Client: How does a small helical binder grip a surface where charged loops run beside strands bearing prolines and other nonpolar side chains? My target is a cupin domain-containing protein from Eubacteriales.

Target sequence: MVRYKEKLISSPRPNMLGGEGTAMVTPLFEKGEYRGHARLMSVLTLEPGCTVGEHKHEGEEEFVYILSGNAIYYDNGVQKEMKAGDTAITISGQTHRIDNKGTESLKYLAMVLTYDEA

Starting minibinder: GLARYLREAKRLRRILRAKPAKRMSRREQLTIALQLRSLIQQVQEAGITDPELIQVISDVPEGLYGPQ

Computed backbone of the complex, before any changes:
Amino acid sequence: MVRYKEKLISSPRPNMLGGEGTAMVTPLFEKGEYRGHARLMSVLTLEPGCTVGEHKHEGEEEFVYILSGNAIYYDNGVQKEMKAGDTAITISGQTHRIDNKGTESLKYLAMVLTYDEA
Amino acid sequence: GLARYLREAKRLRRILRAKPAKRMSRREQLTIALQLRSLIQQVQEAGITDPELIQVISDVPEGLYGPQ
């Protein structure tokens, strides 16, 4: 199955996970369209000043791939900078947070893979 | 209008609060996901930015996809 870019639907998440501003979440496919153990498979868009708050994963892991823009990324409490092409993983028991402190839109692919059936 | 969209968003939220998505079949999850998708599309095409509607819509994915 192919989903063309024009058919993708973005929706707002105000103060996502206790963050600032509104994150826009664009699922690539909906829950039930895929068989793999995943609960998030989306592009996230953060305008300047927007953040996704610090949170911990349990029984799952999250992959992040920066598509465009610049992020201040807190990798299990350690502040790092990421730019287009950079990737991150947060496994069970770890925390992360992502901030757009720049002047351009930040877009990244996020995938949350669950260790058990979700 | 706004009232209809808000009622639909609250209906979806109520369903997912009564039965966690992990206890639903893949077909049930997909049905709810497609209804949410259609609602979001309609709200955006109508240009509606009502804060309560946005908040209720944002609550639905938590039930469907798990904690944010």

Consultant: It has to cover nonpolar surface without stranding polar groups away from water. Every structure and effect here is a computed prediction, with no binding measurements behind it.

Client: Binder L64, in helix 3, grazes target K31. Say we engineer in L64D. Gain, loss, or no real change?

Consultant: A predicted loss. The variant finds no reliable placement on the target, so contacts cannot tell us why. The starting design remains the current lead.

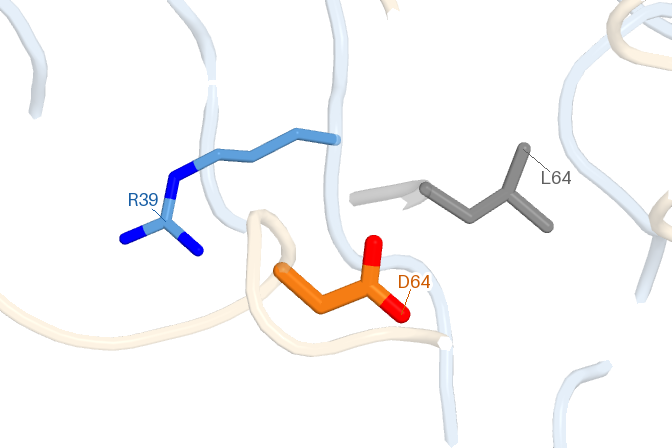
L64D overlaid on the earlier pose near target R39, with the old side chain gray, the new one orange and target residues blue. Only one of the repeated predictions is pictured each time, with dashes for its possible hydrogen bonds; the discussion ignores those that don't recur across predictions.

Client: Binder G1 makes no lasting target contact. Would you label G1N gain, loss, or neutral?

Consultant: Neutral in the model, and not kept. Asparagine also stays clear of the target, and new hydrogen bonds elsewhere bring no evident benefit.

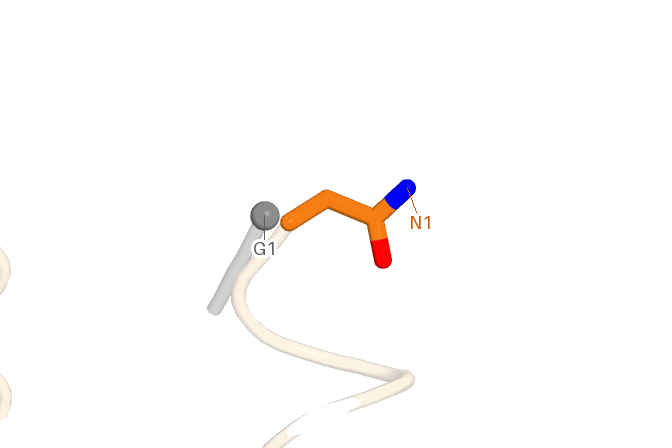
G1N, with no target residue close enough to draw.

Client: Binder Q44, in helix 2, hydrogen-bonds to the backbone of target S10. Real talk, is Q44M bad news?

Consultant: No, good news: predicted binding rises, and this becomes the current lead. Methionine trades that bond for contact with target P12, whose nonpolar ring probably suits it.

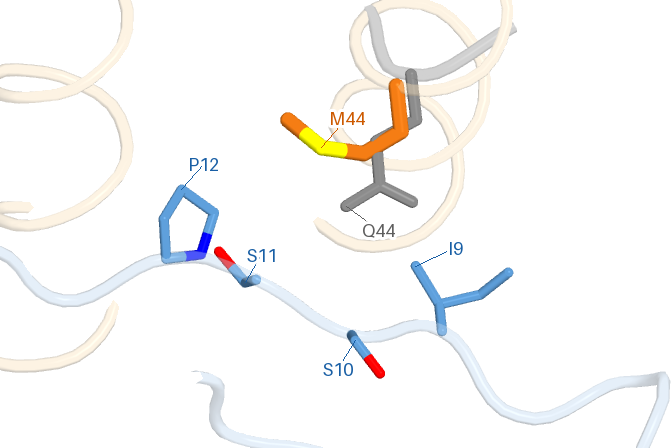
Q44M beside target I9, S10, S11 and P12.

Client: Binder R26, in helix 2, lies against target G32 and R35, despite sharing the latter's charge. Does R26Q make a better binder?

Consultant: No, a worse one by prediction. Glutamine only skims target G32, Y34 and R35. Arginine's reach apparently outweighs the repulsion, so it stays.

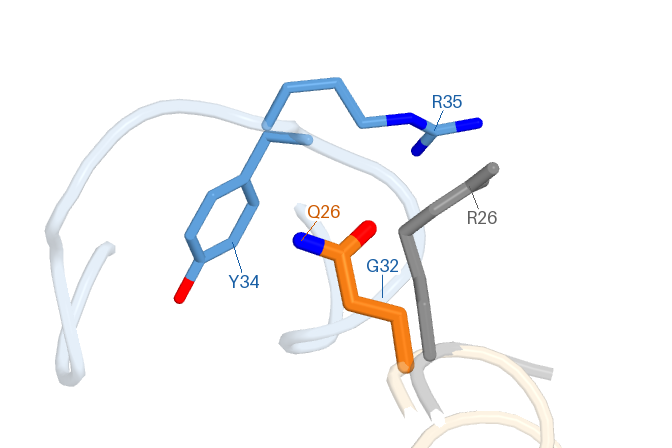
R26Q near target G32, Y34 and R35.

Client: Binder Y65, in helix 3, hydrogen-bonds to target E30 and the K31 backbone, and rests against K31 and R39. How would you describe the impact of Y65D?

Consultant: Negative, the model suggests, with no dependable pose. Aspartate probably cannot replace the ring's reach and surface. We keep tyrosine.

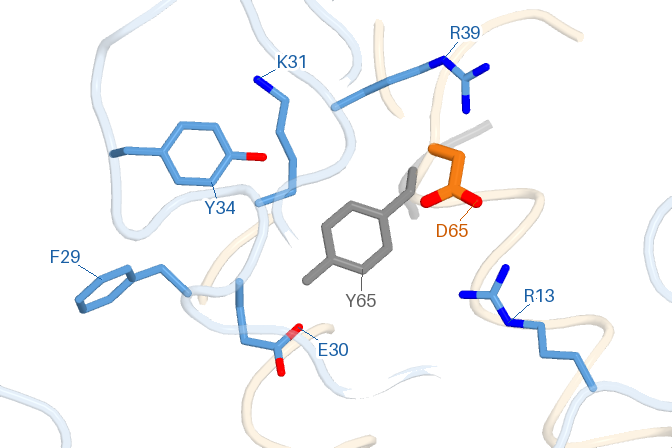
Y65D with target R13, E30, K31 and R39.

Client: Binder I40, in helix 2, sits against target I9 and S11. Say we introduce I40H: gain, loss, or no change?

Consultant: A large predicted loss, so it is dropped. No trustworthy pose emerges, though a bulkier, polar ring may fit poorly against this stretch.

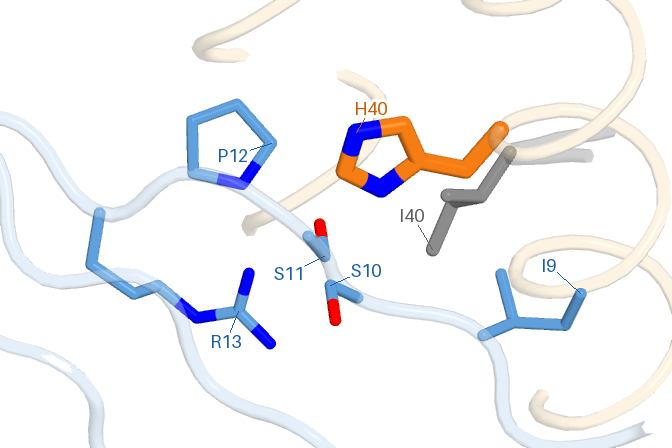
I40H overlaid on the earlier pose, beside target I9 through R13.

Client: And from that same isoleucine, what label does I40V get?

Consultant: Gain, as computed, making I40V/Q44M the current lead. Valine touches the same target I9 and S11, so the contact partners don't explain it. Together with histidine, it suggests limited room that suits a compact nonpolar group.

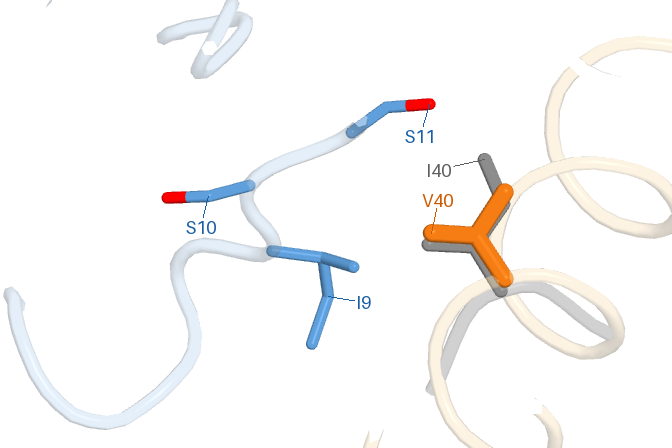
I40V against target I9, S10 and S11.

Client: Back to binder Y65, bonded to target E30 and K31. Is Y65Q bad news?

Consultant: Yes, predicted binding suffers, and tyrosine stays. Glutamine loses those bonds and merely brushes target R39. Being able to hydrogen-bond seems insufficient without the ring's shape.

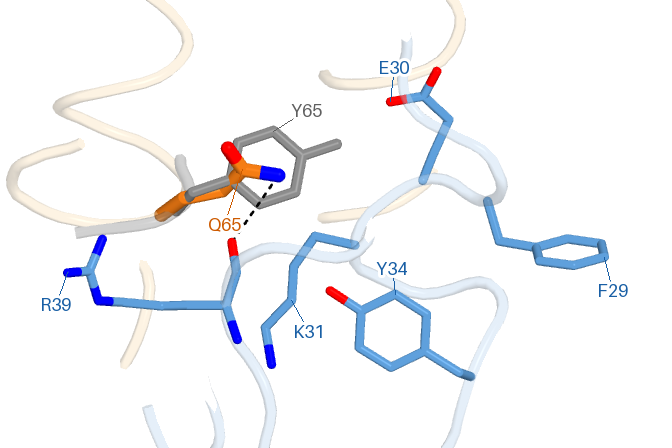
Y65Q near target E30, K31 and R39.

Client: Binder A33, in helix 2, touches target E30. Does A33V improve the binder?

Consultant: No, it is predicted to be far worse, and we leave it behind. Valine still touches target E30, so no lost partner accounts for this. Its branches may crowd a tight spot.

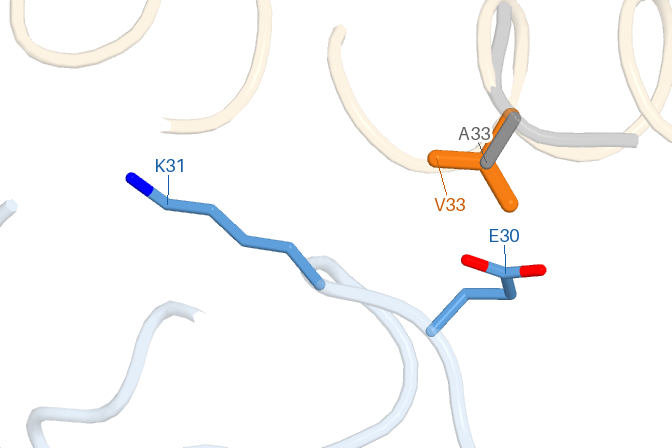
A33V beside target E30 and K31.

Client: Binder I54, in helix 3, lies against target P12 and P14. What impact would I54V have?

Consultant: Negative, most likely, so isoleucine stays. Valine reaches both prolines but may cover them less fully. The trim that helps predicted binding at position 40 does not transfer here.

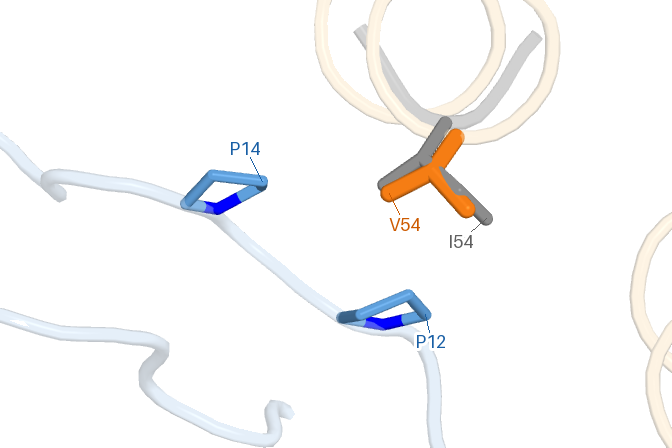
I54V against target P12 and P14.

Client: Binder L34, in helix 2, lightly contacts target E30 and E33. Suppose we make L34H. Gain, loss, or no change?

Consultant: A modelled loss, not carried forward. Histidine does hydrogen-bond to target E33, but an exposed bond competes with water and may not repay replacing a good helix former.

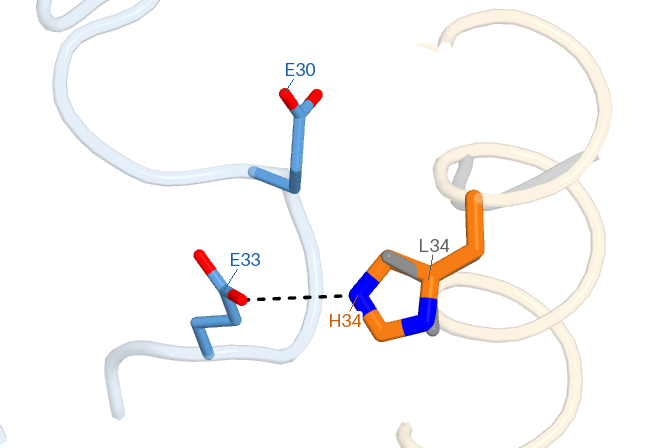
L34H near target E30 and E33.

Client: Binder P61, in helix 3, touches target R13. Gain, loss, or neutral for P61F?

Consultant: A large predicted gain, and I40V/Q44M/P61F becomes the current lead. Phenylalanine keeps target R13 and reaches S11, V25, P27 and L40, apparently filling a largely nonpolar patch. Removing proline may also steady the helix. Elsewhere, binder S58 gains a hydrogen bond to target R13 and binder L30 a backbone bond to target K31, while binder A33 loses its contact and some contacts with target R39 go.

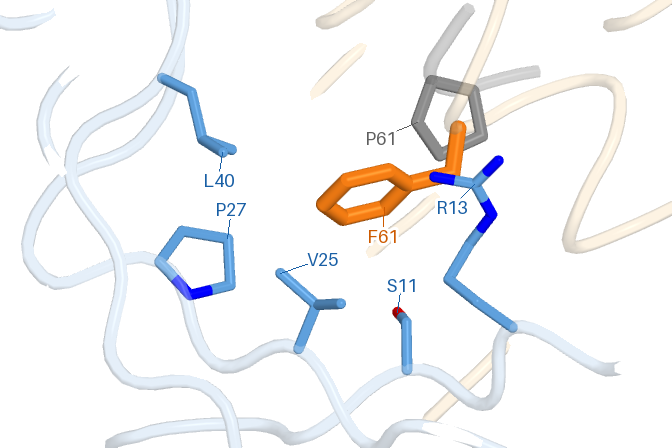
P61F among target S11, R13, V25, P27 and L40.

Client: Binder L34 now just grazes target E30. Is L34I bad news?

Consultant: No, the prediction is neutral, and leucine stays. Isoleucine makes no lasting contact, suggesting this position contributes little directly.

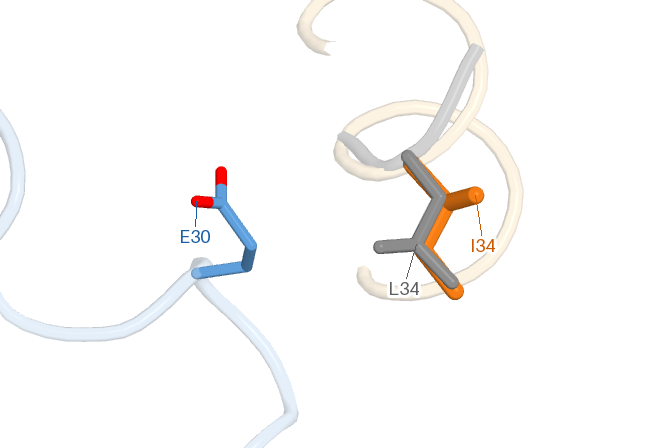
L34I near target E30.

Client: Binder Y65 still bonds to target E30 and K31, and now meets target L40, with its backbone bonded to target R39. Does Y65E make a better binder?

Consultant: No, the model makes it worse. Glutamate keeps the backbone bond and forms a salt bridge with target R13, but gives up E30, K31 and L40. Binder S58 also loses its bond to target R13. One charge pair seemingly cannot replace all that, so tyrosine stays.

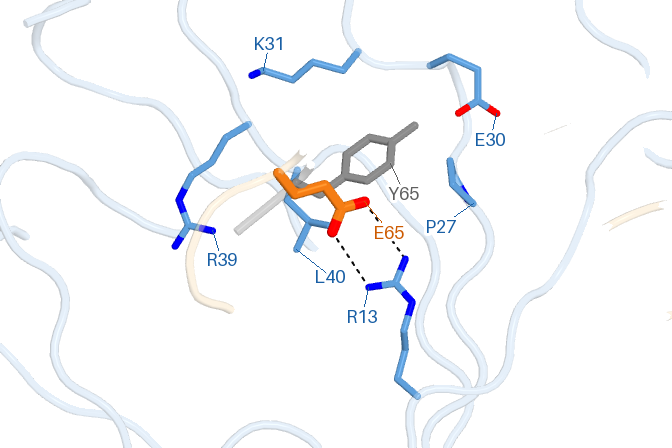
Y65E with target R13, E30, K31, R39 and L40.

Client: Binder E62, in helix 3, forms a salt bridge with target R13. What is the impact of E62D?

Consultant: Negligible, by prediction, and the current lead stands. The shorter aspartate keeps the bridge, so either length appears workable.

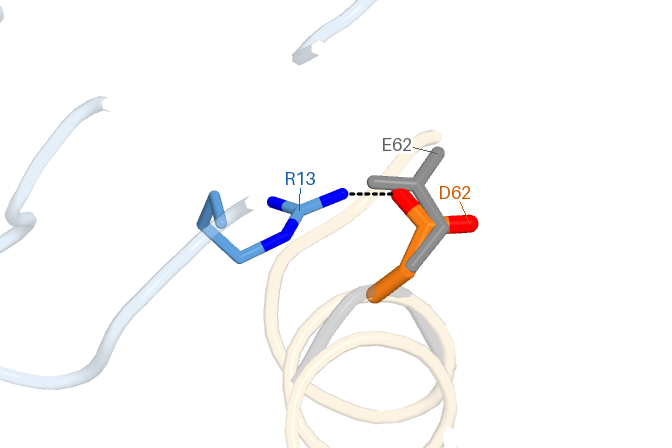
E62D beside target R13.

Client: Binder G66, in the loop after helix 3, brushes target R39. Say we build G66Y: gain, loss, or no change?

Consultant: A large computed loss, so glycine stays. Tyrosine reaches target M16, R39 and L40, but binder P67 loses target R39 and binder L30 loses its backbone bond to target K31. The loop may need glycine's flexibility or small size.

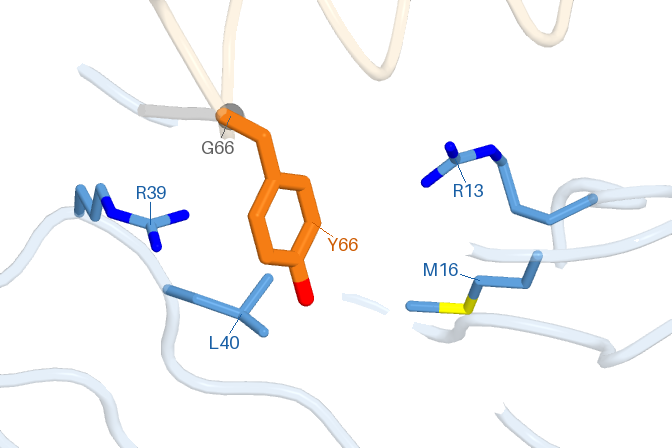
G66Y near target R13, M16, R39 and L40.

Client: Binder F61 contacts target S11, R13, V25, P27 and L40. How would you label F61Y?

Consultant: A large predicted loss, and phenylalanine stays. Tyrosine retains target S11 and R13 but loses V25, P27 and L40. Its hydroxyl probably lacks room or resists burial, keeping the ring off the nonpolar patch.

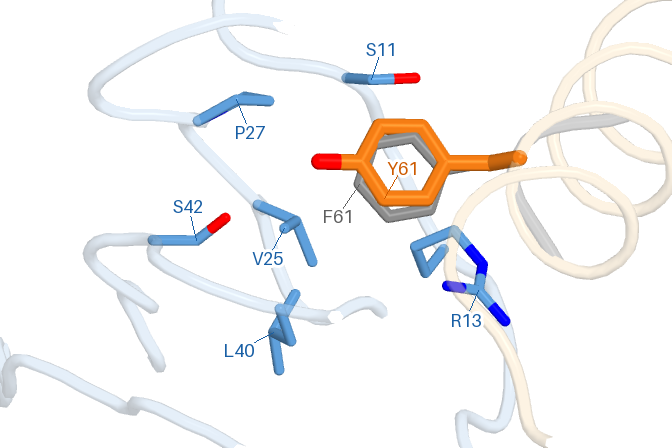
F61Y with target S11, R13, V25, P27, L40 and S42.

Client: Binder Q41, in helix 2, leans on target I9. Is Q41V bad news?

Consultant: No, neutral news in the model, and not adopted. Valine also meets target I9, which apparently accepts either side chain.

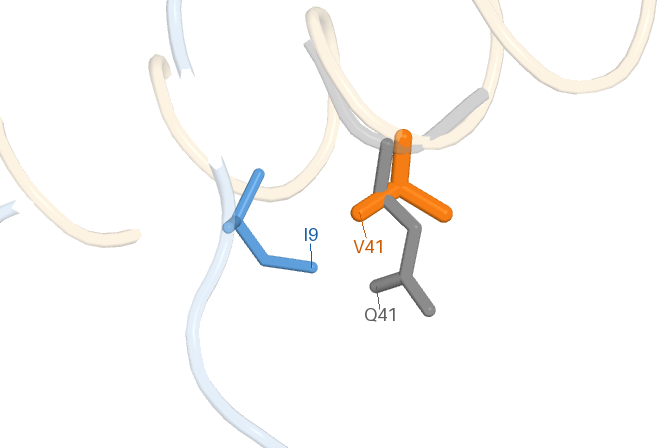
Q41V beside target I9.

Client: Take binder Y65, with its ring against target K31 and L40 and its bonds to target E30, K31 and R39. Does Y65A make a better binder?

Consultant: No, a far worse one, as predicted, so it is discarded. Alanine retains only the backbone bond to target R39, and binder E62 loses its salt bridge with target R13. As the other replacements suggest, tyrosine probably supplies both packing and well-placed hydrogen bonding.

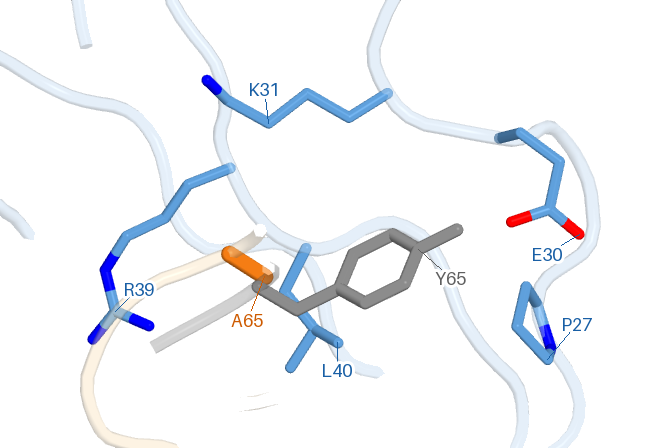
Y65A with target P27, E30, K31, R39 and L40.

Client: Which design comes out best overall?

Consultant: I40V/Q44M/P61F, predicted to be far better than the start, with a confidently modelled interface. Binder M44 shows no steady target contact in this final structure, so its present role is uncertain.

Final sequence: GLARYLREAKRLRRILRAKPAKRMSRREQLTIALQLRSLVQQVMEAGITDPELIQVISDVFEGLYGPQ

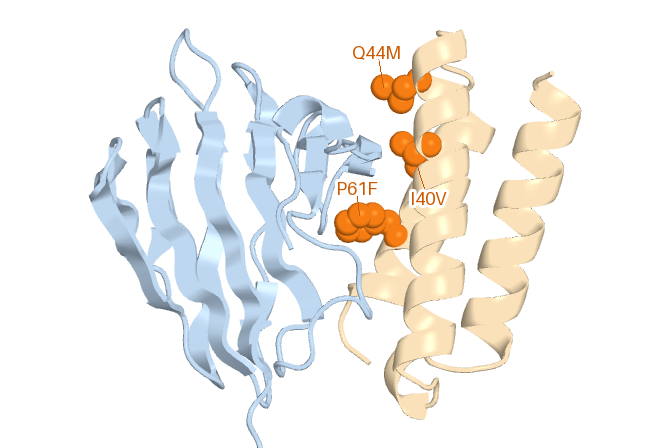
The final complex, with the target pale blue, the binder pale orange and the side chains that differ from the start as orange spheres.

Client: So what does this target want from a binder?

Consultant: In helix 3, the predictions favor phenylalanine at 61 against target V25, P27 and L40, tyrosine at 65 bonded to target E30 and K31, and isoleucine at 54 over target P12 and P14. Binder S58 and either acidic residue at 62 engage target R13.

In helix 2, they favor compact valine at 40 against target I9 and S11, methionine over glutamine at 44, long arginine at 26 and small alanine at 33. Binder L30 and R37 also hold target K31 and E30, respectively, though no mutation tests them.

They disfavor a hydroxyl on the ring at 61, histidine at 34 or 40, valine at 33 or 54, aspartate at 64, every replacement tried at 65, and tyrosine in place of G66. New hydrogen bonds or salt bridges appear to be a poor trade when they cost an existing fit.